Scientist: This site poses an awkward problem: exposed strands where greasy patches sit right beside charged arginines and an aspartate. A binder has to cover the first without stranding the second. What are we working with?

Colleague: The target is OsmC, the osmotically inducible protein from Flavobacterium, and the binder is a small helical protein. The structures and the binding effects alike are computed; they may be plausible, but nobody has measured them.

Target: MKTSQEYQVDLECQLNGTAKVSAVIFNNDIEVSSYSCLKNLDENAWSAEHLFLAAVESSYMTAFFNTAKHKGIKFKKFKSSARAAILLSDEFSEITDIVLRPMAVIEESKMINKTLKIFSICKEHCLVLKALNVRLHIFPSVSLE
Starting binder, the first parent: NDSLDDFELDALVYDVDPDDFADMKRREKRLFDEVDRRYDELVATGDPKDYEKLRSVIERLEALDVQLNVARIKLQAQ

The predicted pose of the binder on its target:
């Protein structure tokens, strides 16, 4: 039996306003900034670069959660931060490097090394990164509560 | 798939002193702080030389992270 997962998002932008990204299955839209700089940075609007980092963050988290479930590792919380390097040229900008710092909160110190091992293999399952010419530098950590 | 990952293979070839692990963790923190600073400088300047500096610090941090993972595995086994 063959199955596929298909994803669709839509964007609508008024030339003098903000842009919104939506998908039929979600009730909430994402407000995104226009490239034209029709207004100054809107603190409520996501840039394309921030959306890209959010996709990387979400994809890596999903890979971690799925791998942890498969390996029977329980964790209480997952947190992560990401920063991107942009190489500028006369004609365009390019995201070339992402530093990703994921962190898992676990309950037992004996599981620290196993959890870090799971982090080490999650890069192979980050689908978003494989689709792009971006260097991903991952520095995971594990803490206790 | 049962192949040894890079961290397990490195653990087989290295000895680790616990005092060295603590020193590596302190160096790791300093390198993270430097990565953040180099990002901030690159954002401010856009200069390719600042990008090269950022890449150099990231590479040093990656090398240290490999050593830290090997050290942690060996300390756990002790």
């Amino acid at each position: 039996m063959k199955t596929s997962q298909e994803y669709q998002v839509d964007l609508e932008c008024q030339l003098n306003g903000t842009a919104k990204v939506s998908a039929v299955i979600f009730n909430n839209d994402i407000e995104v900034s226009s490239y034209s700089c029709l207004k100054n940075l809107d603190e409520n609007a996501w840039s394309a670069e921030h959306l890209f980092l959010a996709a990387v963050e979400s994809s890596y988290m999903t890979a971690f959660f799925n791998t942890a479930k498969h390996k029977g590792i329980k964790f209480k919380k997952f947190k992560s931060s990401a920063r991107a390097a942009i190489l500028l040229s006369d004609e365009f900008s390019e995201i070339t490097d992402i530093v990703l710092r994921p962190m898992a909160v676990i309950e037992e110190s004996k599981m620290i090394n196993k959890t870090l091992k799971i982090f080490s293999i999650c890069k192979e399952h980050c689908l978003v990164l494989k689709a792009l010419n971006v260097r991903l530098h991952i520095f995971p950590s594990v803490s206790l509560e | 798939n049962d192949s040894l990952d890079d961290f397990e293979l490195d653990a087989l070839v290295y000895d680790v002193d616990p005092d060295d692990f603590a020193d590596m963790k302190r160096r790791e923190k300093r390198l993270f702080d430097e990565v953040d600073r180099r990002y901030d400088e690159l954002v401010a300047t856009g200069d390719p030389k600042d990008y090269e500096k950022l890449r150099s610090v990231i590479e040093r941090l990656e090398a240290l992270d490999v050593q830290l993972n090997v050290a942690r595995i060996k300390l756990q086994a002790q």

The binder's helices 2 and 3 do the touching. They face the target's strand residues R83, A84, A85, T96, D97, V99, R101, R135 and H137, plus F139 in a loop and N113 and L116 on a helix.

Scientist: Start with helix 1 of the binder. Is L9→I deleterious to binding of the target?

Colleague: No, it is predicted to be neutral, and the parent stays. L9 has no steady contact with the target, and neither does I9. Swapping one greasy side chain for another of similar size, away from the interface, probably changes little.

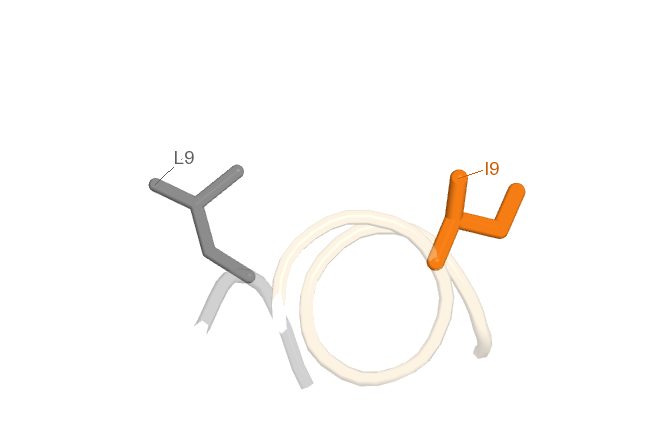
Close-up of L9→I, with the old side chain gray and the new one orange; target residues are blue in these views, but none is close enough to be drawn here. Dashes in these pictures mark polar contacts in a single prediction; the description keeps to bonds found in a majority of the models.

Scientist: Now helix 2. If you tried Y39→E in the binder, what outcome for binding would you anticipate?

Colleague: A decline, by the prediction, so the parent stays. Y39 packs on the target's R83, A84, A85 and V99, and its side chain hydrogen-bonds to the backbone of R83. The model can't place E39 with confidence. A charged side chain is probably a poor stand-in for an aromatic ring over a largely nonpolar patch.

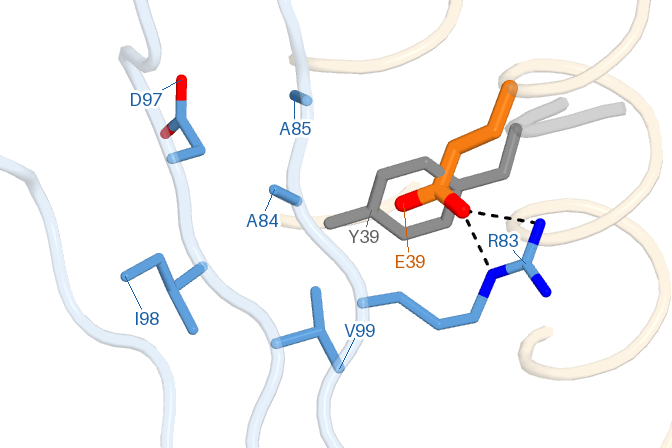
Close-up of Y39→E with the target's R83, A84, A85, D97, I98 and V99.

Scientist: Over to helix 3. Rate E62→M as positive, negative, or null for affinity.

Colleague: Negative, most likely, and the parent is kept. E62 hydrogen-bonds to the target's H137 and packs on H137 and F139. M62 has no reliably modelled position. Methionine is greasy enough for F139, but it can't replace the polar link to H137, which may be the loss.

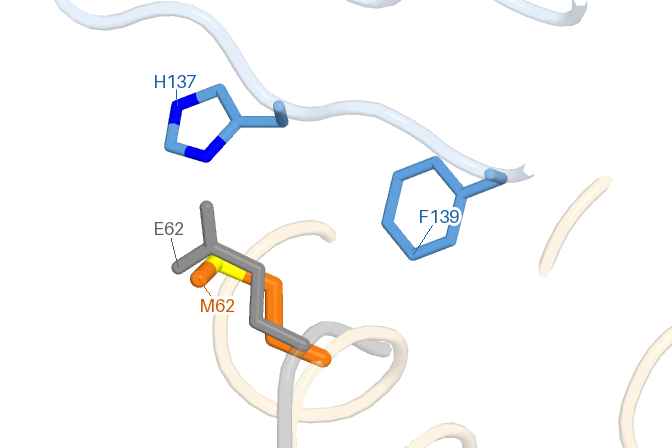
Close-up of E62→M with the target's H137 and F139.

Scientist: Is V43→E, on helix 2, deleterious to binding of the target?

Colleague: No; it is predicted to be strongly advantageous, and this variant becomes the parent. V43 has no steady contact, while E43 just reaches the target's R83. Negative charge near an arginine is a sensible gain, though so light a contact doesn't fully account for so large an effect.

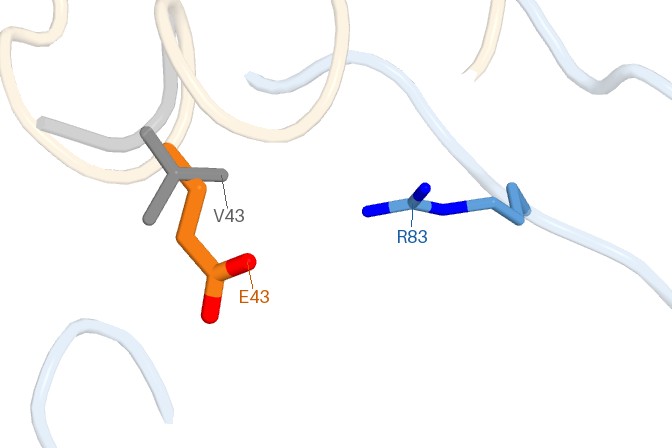
Close-up of V43→E with the target's R83.

Scientist: If you tried I58→G in the new parent, on helix 3, what outcome for binding would you anticipate?

Colleague: A large decline is predicted, so the parent stands. I58 packs on the target's V99 and H137. Glycine has no side chain to fill that space, and its placement is uncertain too. Losing the greasy bulk is the likely reason.

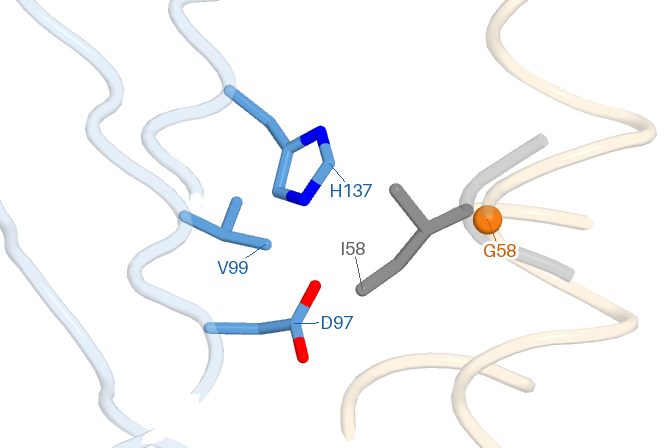
Close-up of I58→G with the target's D97, V99 and H137.

Scientist: Rate D23→E, near the start of helix 2, as positive, negative, or null for affinity.

Colleague: Null, most likely, and the parent is unchanged. Neither D23 nor E23 has a steady contact with the target. The charge is also the same, so there is little reason to expect a shift.

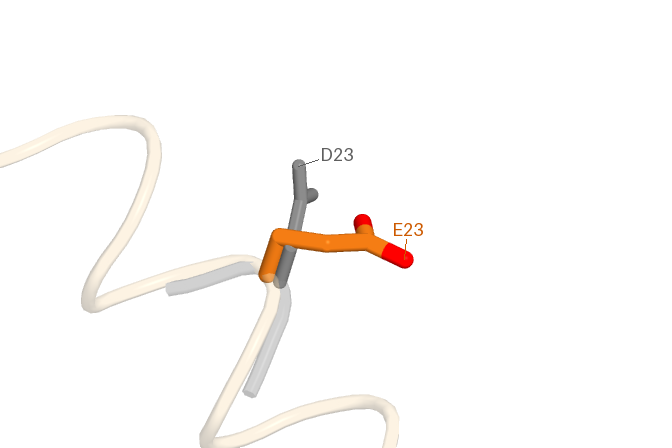
Close-up of D23→E, with no target residue close enough to be drawn.

Scientist: Is F32→Q, on helix 2, deleterious to binding of the target?

Colleague: Yes, severely so in the prediction, and the parent stays. F32 packs on the target's R101 and F139. Q32 keeps only a hydrogen bond from its backbone to R101. The binder's D36 gains a salt bridge with R101, but D65 loses its packing on F139. Giving up an aromatic ring for a polar chain probably costs more than the new salt bridge returns.

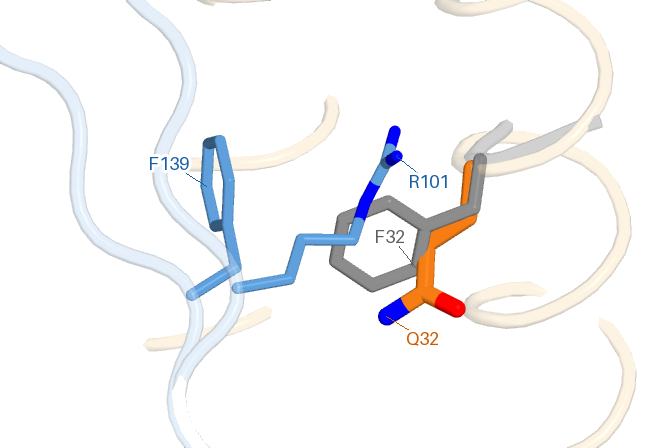
Close-up of F32→Q with the target's R101 and F139.

Scientist: Next, a pair: D36→E + L61→F. If you tried both in the binder, what outcome for binding would you anticipate?

Colleague: A large decline, as modelled, with the parent retained. D36 forms a salt bridge with the target's R83 and a backbone hydrogen bond to it; L61, on helix 3, packs on F139. Neither new side chain is placed confidently. Each replacement keeps the character of the old residue but is larger, so fit may be the trouble. The pair can't say which one does the damage.

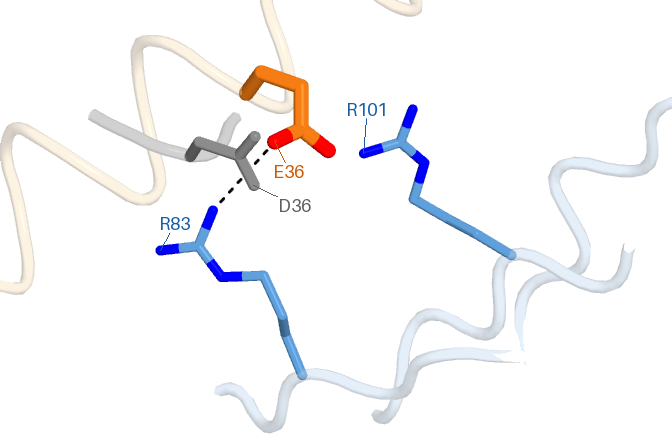
Close-up of D36→E with the target's R83 and R101.

Scientist: Back to position 32, with a gentler change. Rate F32→Y as positive, negative, or null for affinity.

Colleague: Negative, most likely, and by a large margin, so the parent remains. Y32 still packs on the target's R101 and F139, and even adds a backbone hydrogen bond to R101. The contacts therefore don't explain the drop. One guess is that the added hydroxyl is unwelcome here, which would agree with the poor result for glutamine.

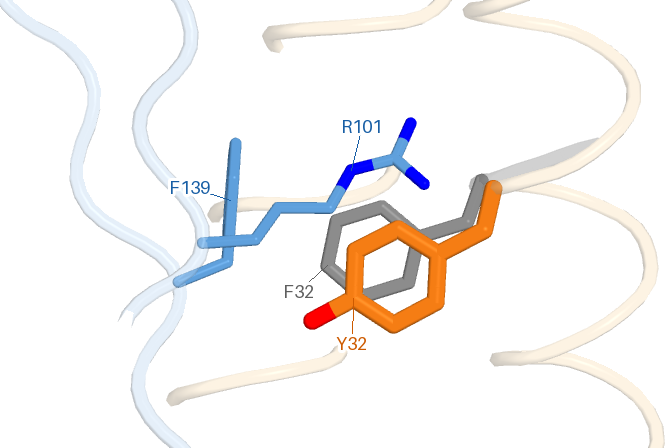
Close-up of F32→Y with the target's R101 and F139.

Scientist: Is Y51→L + L61→A, both on helix 3, deleterious to binding of the target?

Colleague: Yes, strongly deleterious by prediction; the parent holds. Y51 packs on the target's A85, L87, T96 and D97 and hydrogen-bonds to T96 and D97, whereas L51 packs on T96 alone. A61 still touches F139, with less bulk. In the binder, R55, I58 and I73 pick up packing on D97, F139 and N113, while R72 loses N113 and L116. Lost bulk is a plausible cause, but the two replacements can't be separated here.

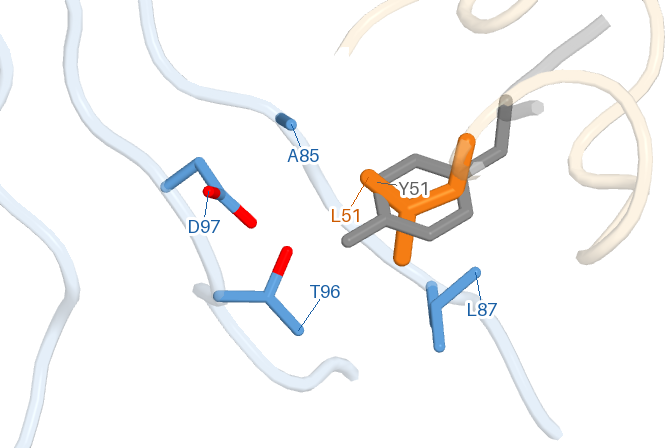
Close-up of Y51→L with the target's A85, L87, T96 and D97.

Scientist: Then take position 61 alone. If you tried L61→S in the binder, what outcome for binding would you anticipate?

Colleague: A large decline again, in the prediction, and no new parent. L61 packs on the target's F139, and S61 can't be placed with confidence. Serine is small and polar, so it probably covers an aromatic ring poorly. With nothing else changed, this drop belongs to position 61.

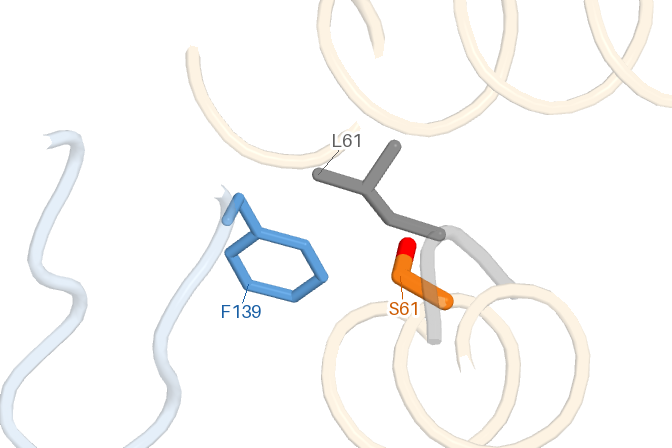
Close-up of L61→S with the target's F139.

Scientist: Rate L54→F + E62→L, on helix 3, as positive, negative, or null for affinity.

Colleague: Negative, most likely, and heavily so; the parent stays. L54 only grazes the target's A85, while E62 holds H137 by a hydrogen bond and packs on H137 and F139. Neither F54 nor L62 has a trustworthy position. Losing the polar link to H137 may contribute, as with E62→M, but the share due to L54→F is unknown.

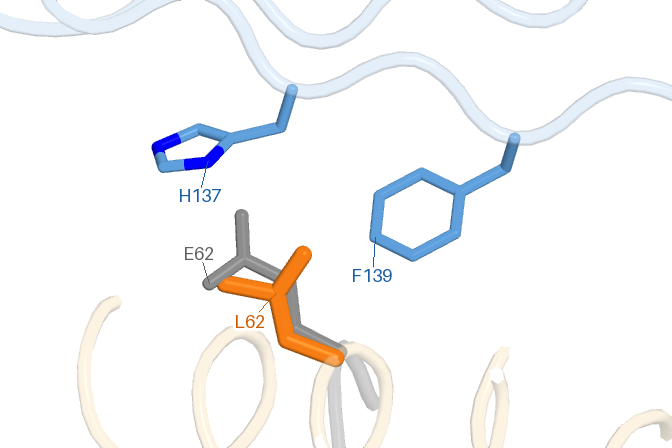
Close-up of E62→L with the target's H137 and F139.

Scientist: Is Y39→F deleterious to binding of the target?

Colleague: No; it is predicted to be advantageous, and this variant becomes the parent. Y39's side chain hydrogen-bonds to the backbone of the target's R83 and V99. F39 gives those up but keeps all the packing on R83, A84, A85 and V99. The patch seems to reward the ring more than the hydroxyl, which also fits the failure of glutamate there.

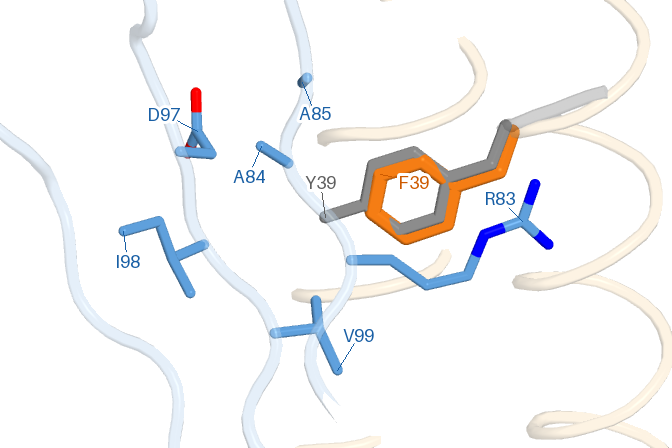
Close-up of Y39→F with the target's R83, A84, A85, D97, I98 and V99.

Scientist: If you tried F39→R in this parent, what outcome for binding would you anticipate?

Colleague: A steep decline is predicted, so F39 stays. Its packing on the target's R83, A84, A85 and V99 is replaced by an arginine the model can't position reliably. A positive charge close to R83, in place of a greasy ring, is a likely liability.

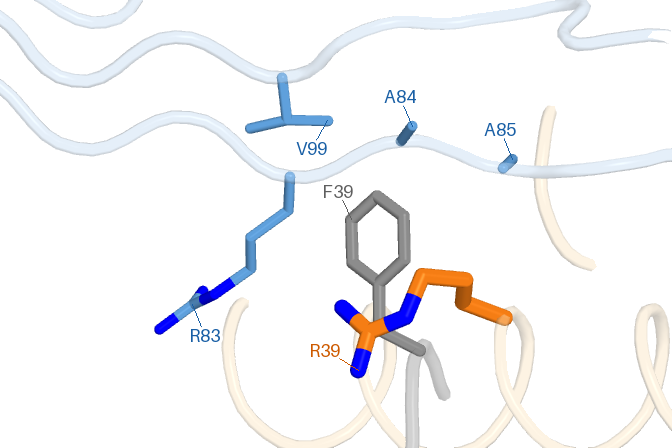
Close-up of F39→R with the target's R83, A84, A85 and V99.

Scientist: Rate L9→I + L42→F, on helices 1 and 2, as positive, negative, or null for affinity.

Colleague: Null, most likely, and the parent is unchanged. Position 9 still has no steady contact. L42 packs on the target's A85, and F42 extends that to I86 and L87, but the binder's R72 loses its packing on N113. Perhaps the gain and the loss offset each other.

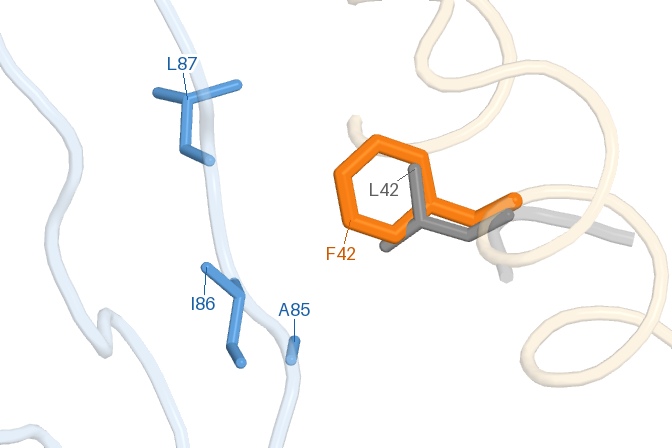
Close-up of L42→F with the target's A85, I86 and L87.

Scientist: Is L42→F + Y51→L deleterious to binding of the target?

Colleague: No; the pair is predicted to be advantageous, and it becomes the parent. F42 again packs on the target's A85, I86 and L87. Y51 gives up packing on A85 and D97 and hydrogen bonds to D97 and R135; L51 packs only on T96, while the binder's R55 gains packing on D97. The larger ring at 42 may make up for the smaller side chain at 51, but neither replacement can claim the credit alone.

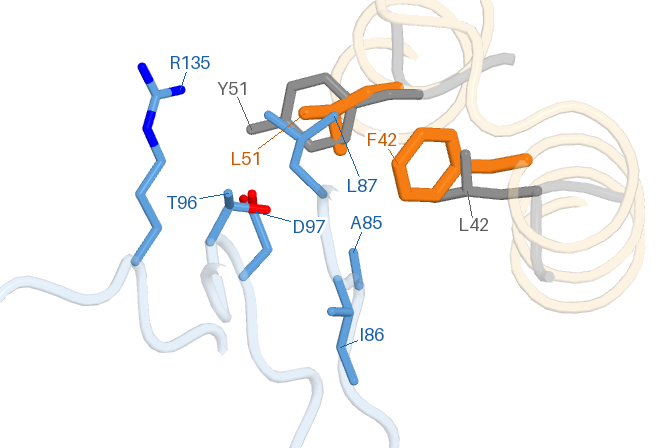
Close-up of Y51→L + L42→F with the target's A85, I86, L87, T96, D97 and R135.

Scientist: With that parent, if you tried L61→S again, what outcome for binding would you anticipate?

Colleague: Another large decline, by the prediction, so L61 is kept. S61 still touches the target's F139, and elsewhere in the binder D36 gains a salt bridge with R101 and I58 gains packing on F139. Those gains evidently don't compensate. Serine's small size and polarity remain the likeliest reason.

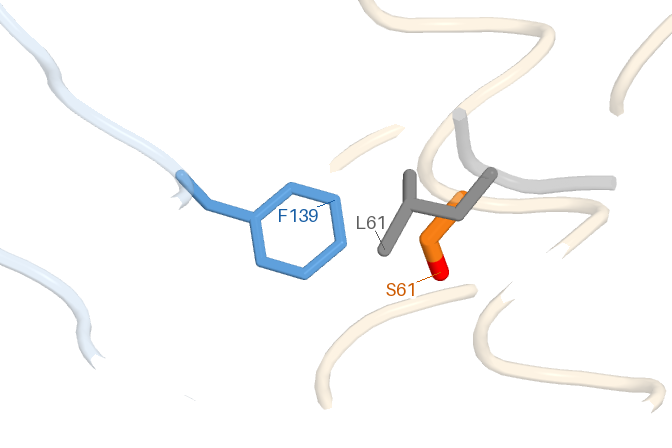
Close-up of L61→S in the newer parent with the target's F139.

Scientist: Rate L61→S + R72→Q, both on helix 3, as positive, negative, or null for affinity.

Colleague: Negative, most likely, and the parent stands. S61 touches F139 and D36 gains its salt bridge with R101, as before. R72 hydrogen-bonds to the target's N113 and packs on N113 and L116; Q72 packs on I112 instead. L61→S is harmful alone, so it may well account for the decline, and the effect of R72→Q stays unresolved.

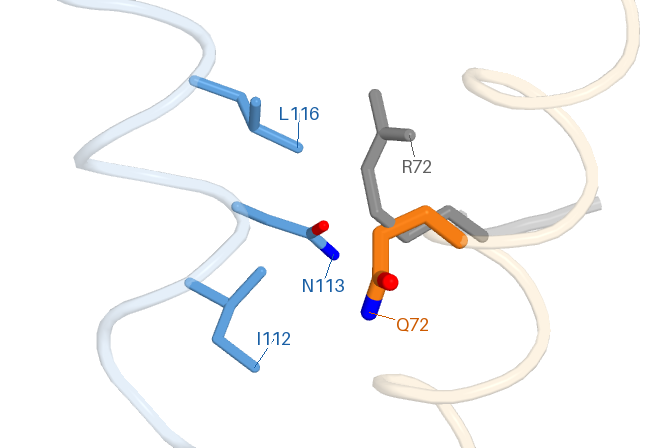
Close-up of R72→Q with the target's I112, N113 and L116.

Scientist: So which design comes out on top?

Colleague: The current parent, which carries Y39→F, L42→F, V43→E and Y51→L. It is predicted to bind far better than the start.

Best design: NDSLDDFELDALVYDVDPDDFADMKRREKRLFDEVDRRFDEFEATGDPKDLEKLRSVIERLEALDVQLNVARIKLQAQ

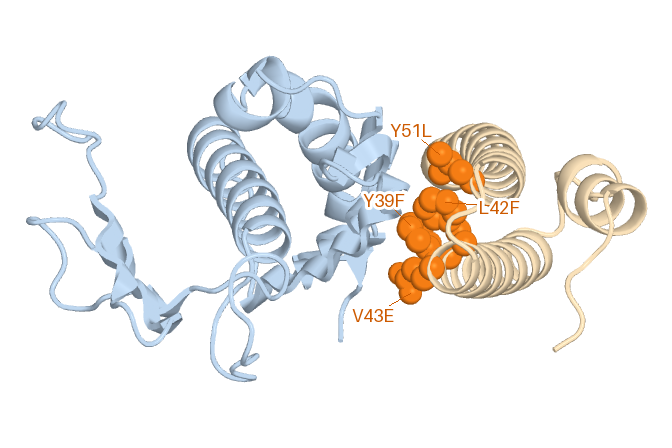
The whole final complex, with the target pale blue, the binder pale orange, and the side chains that differ from the start shown as orange spheres.

Scientist: What does this target want from a binder, then?

Colleague: The predictions favor greasy side chains of the right shape at the core. Position 32 wants phenylalanine against the target's R101 and F139; even tyrosine fares badly. Position 39 wants an aromatic ring over R83, A84, A85 and V99, with phenylalanine preferred to tyrosine and charge of either sign to be avoided. Position 58 needs real bulk against V99 and H137, since glycine fails. Position 61 favors leucine on F139: serine fails by itself, while alanine and phenylalanine failed only in pairs.

Scientist: And the charged and polar places?

Colleague: Around the target's R83, acids look right: E43 helps and now forms a salt bridge with it, as do D36 and D40. Keep D36 as it is, with some doubt, because glutamate there was tried only alongside a change at 61. At 62, glutamate suits H137, and the greasy replacements do poorly, though leucine was tested only in a pair.

Scientist: What is still open?

Colleague: Phenylalanine at 42 with leucine at 51 is favored as a combination, not as two proven parts. R72 reaches N113 and L116, but its worth is untested in isolation. The conservative swaps at 9 and 23, away from the interface, look neutral, so effort is better spent on the faces of helices 2 and 3.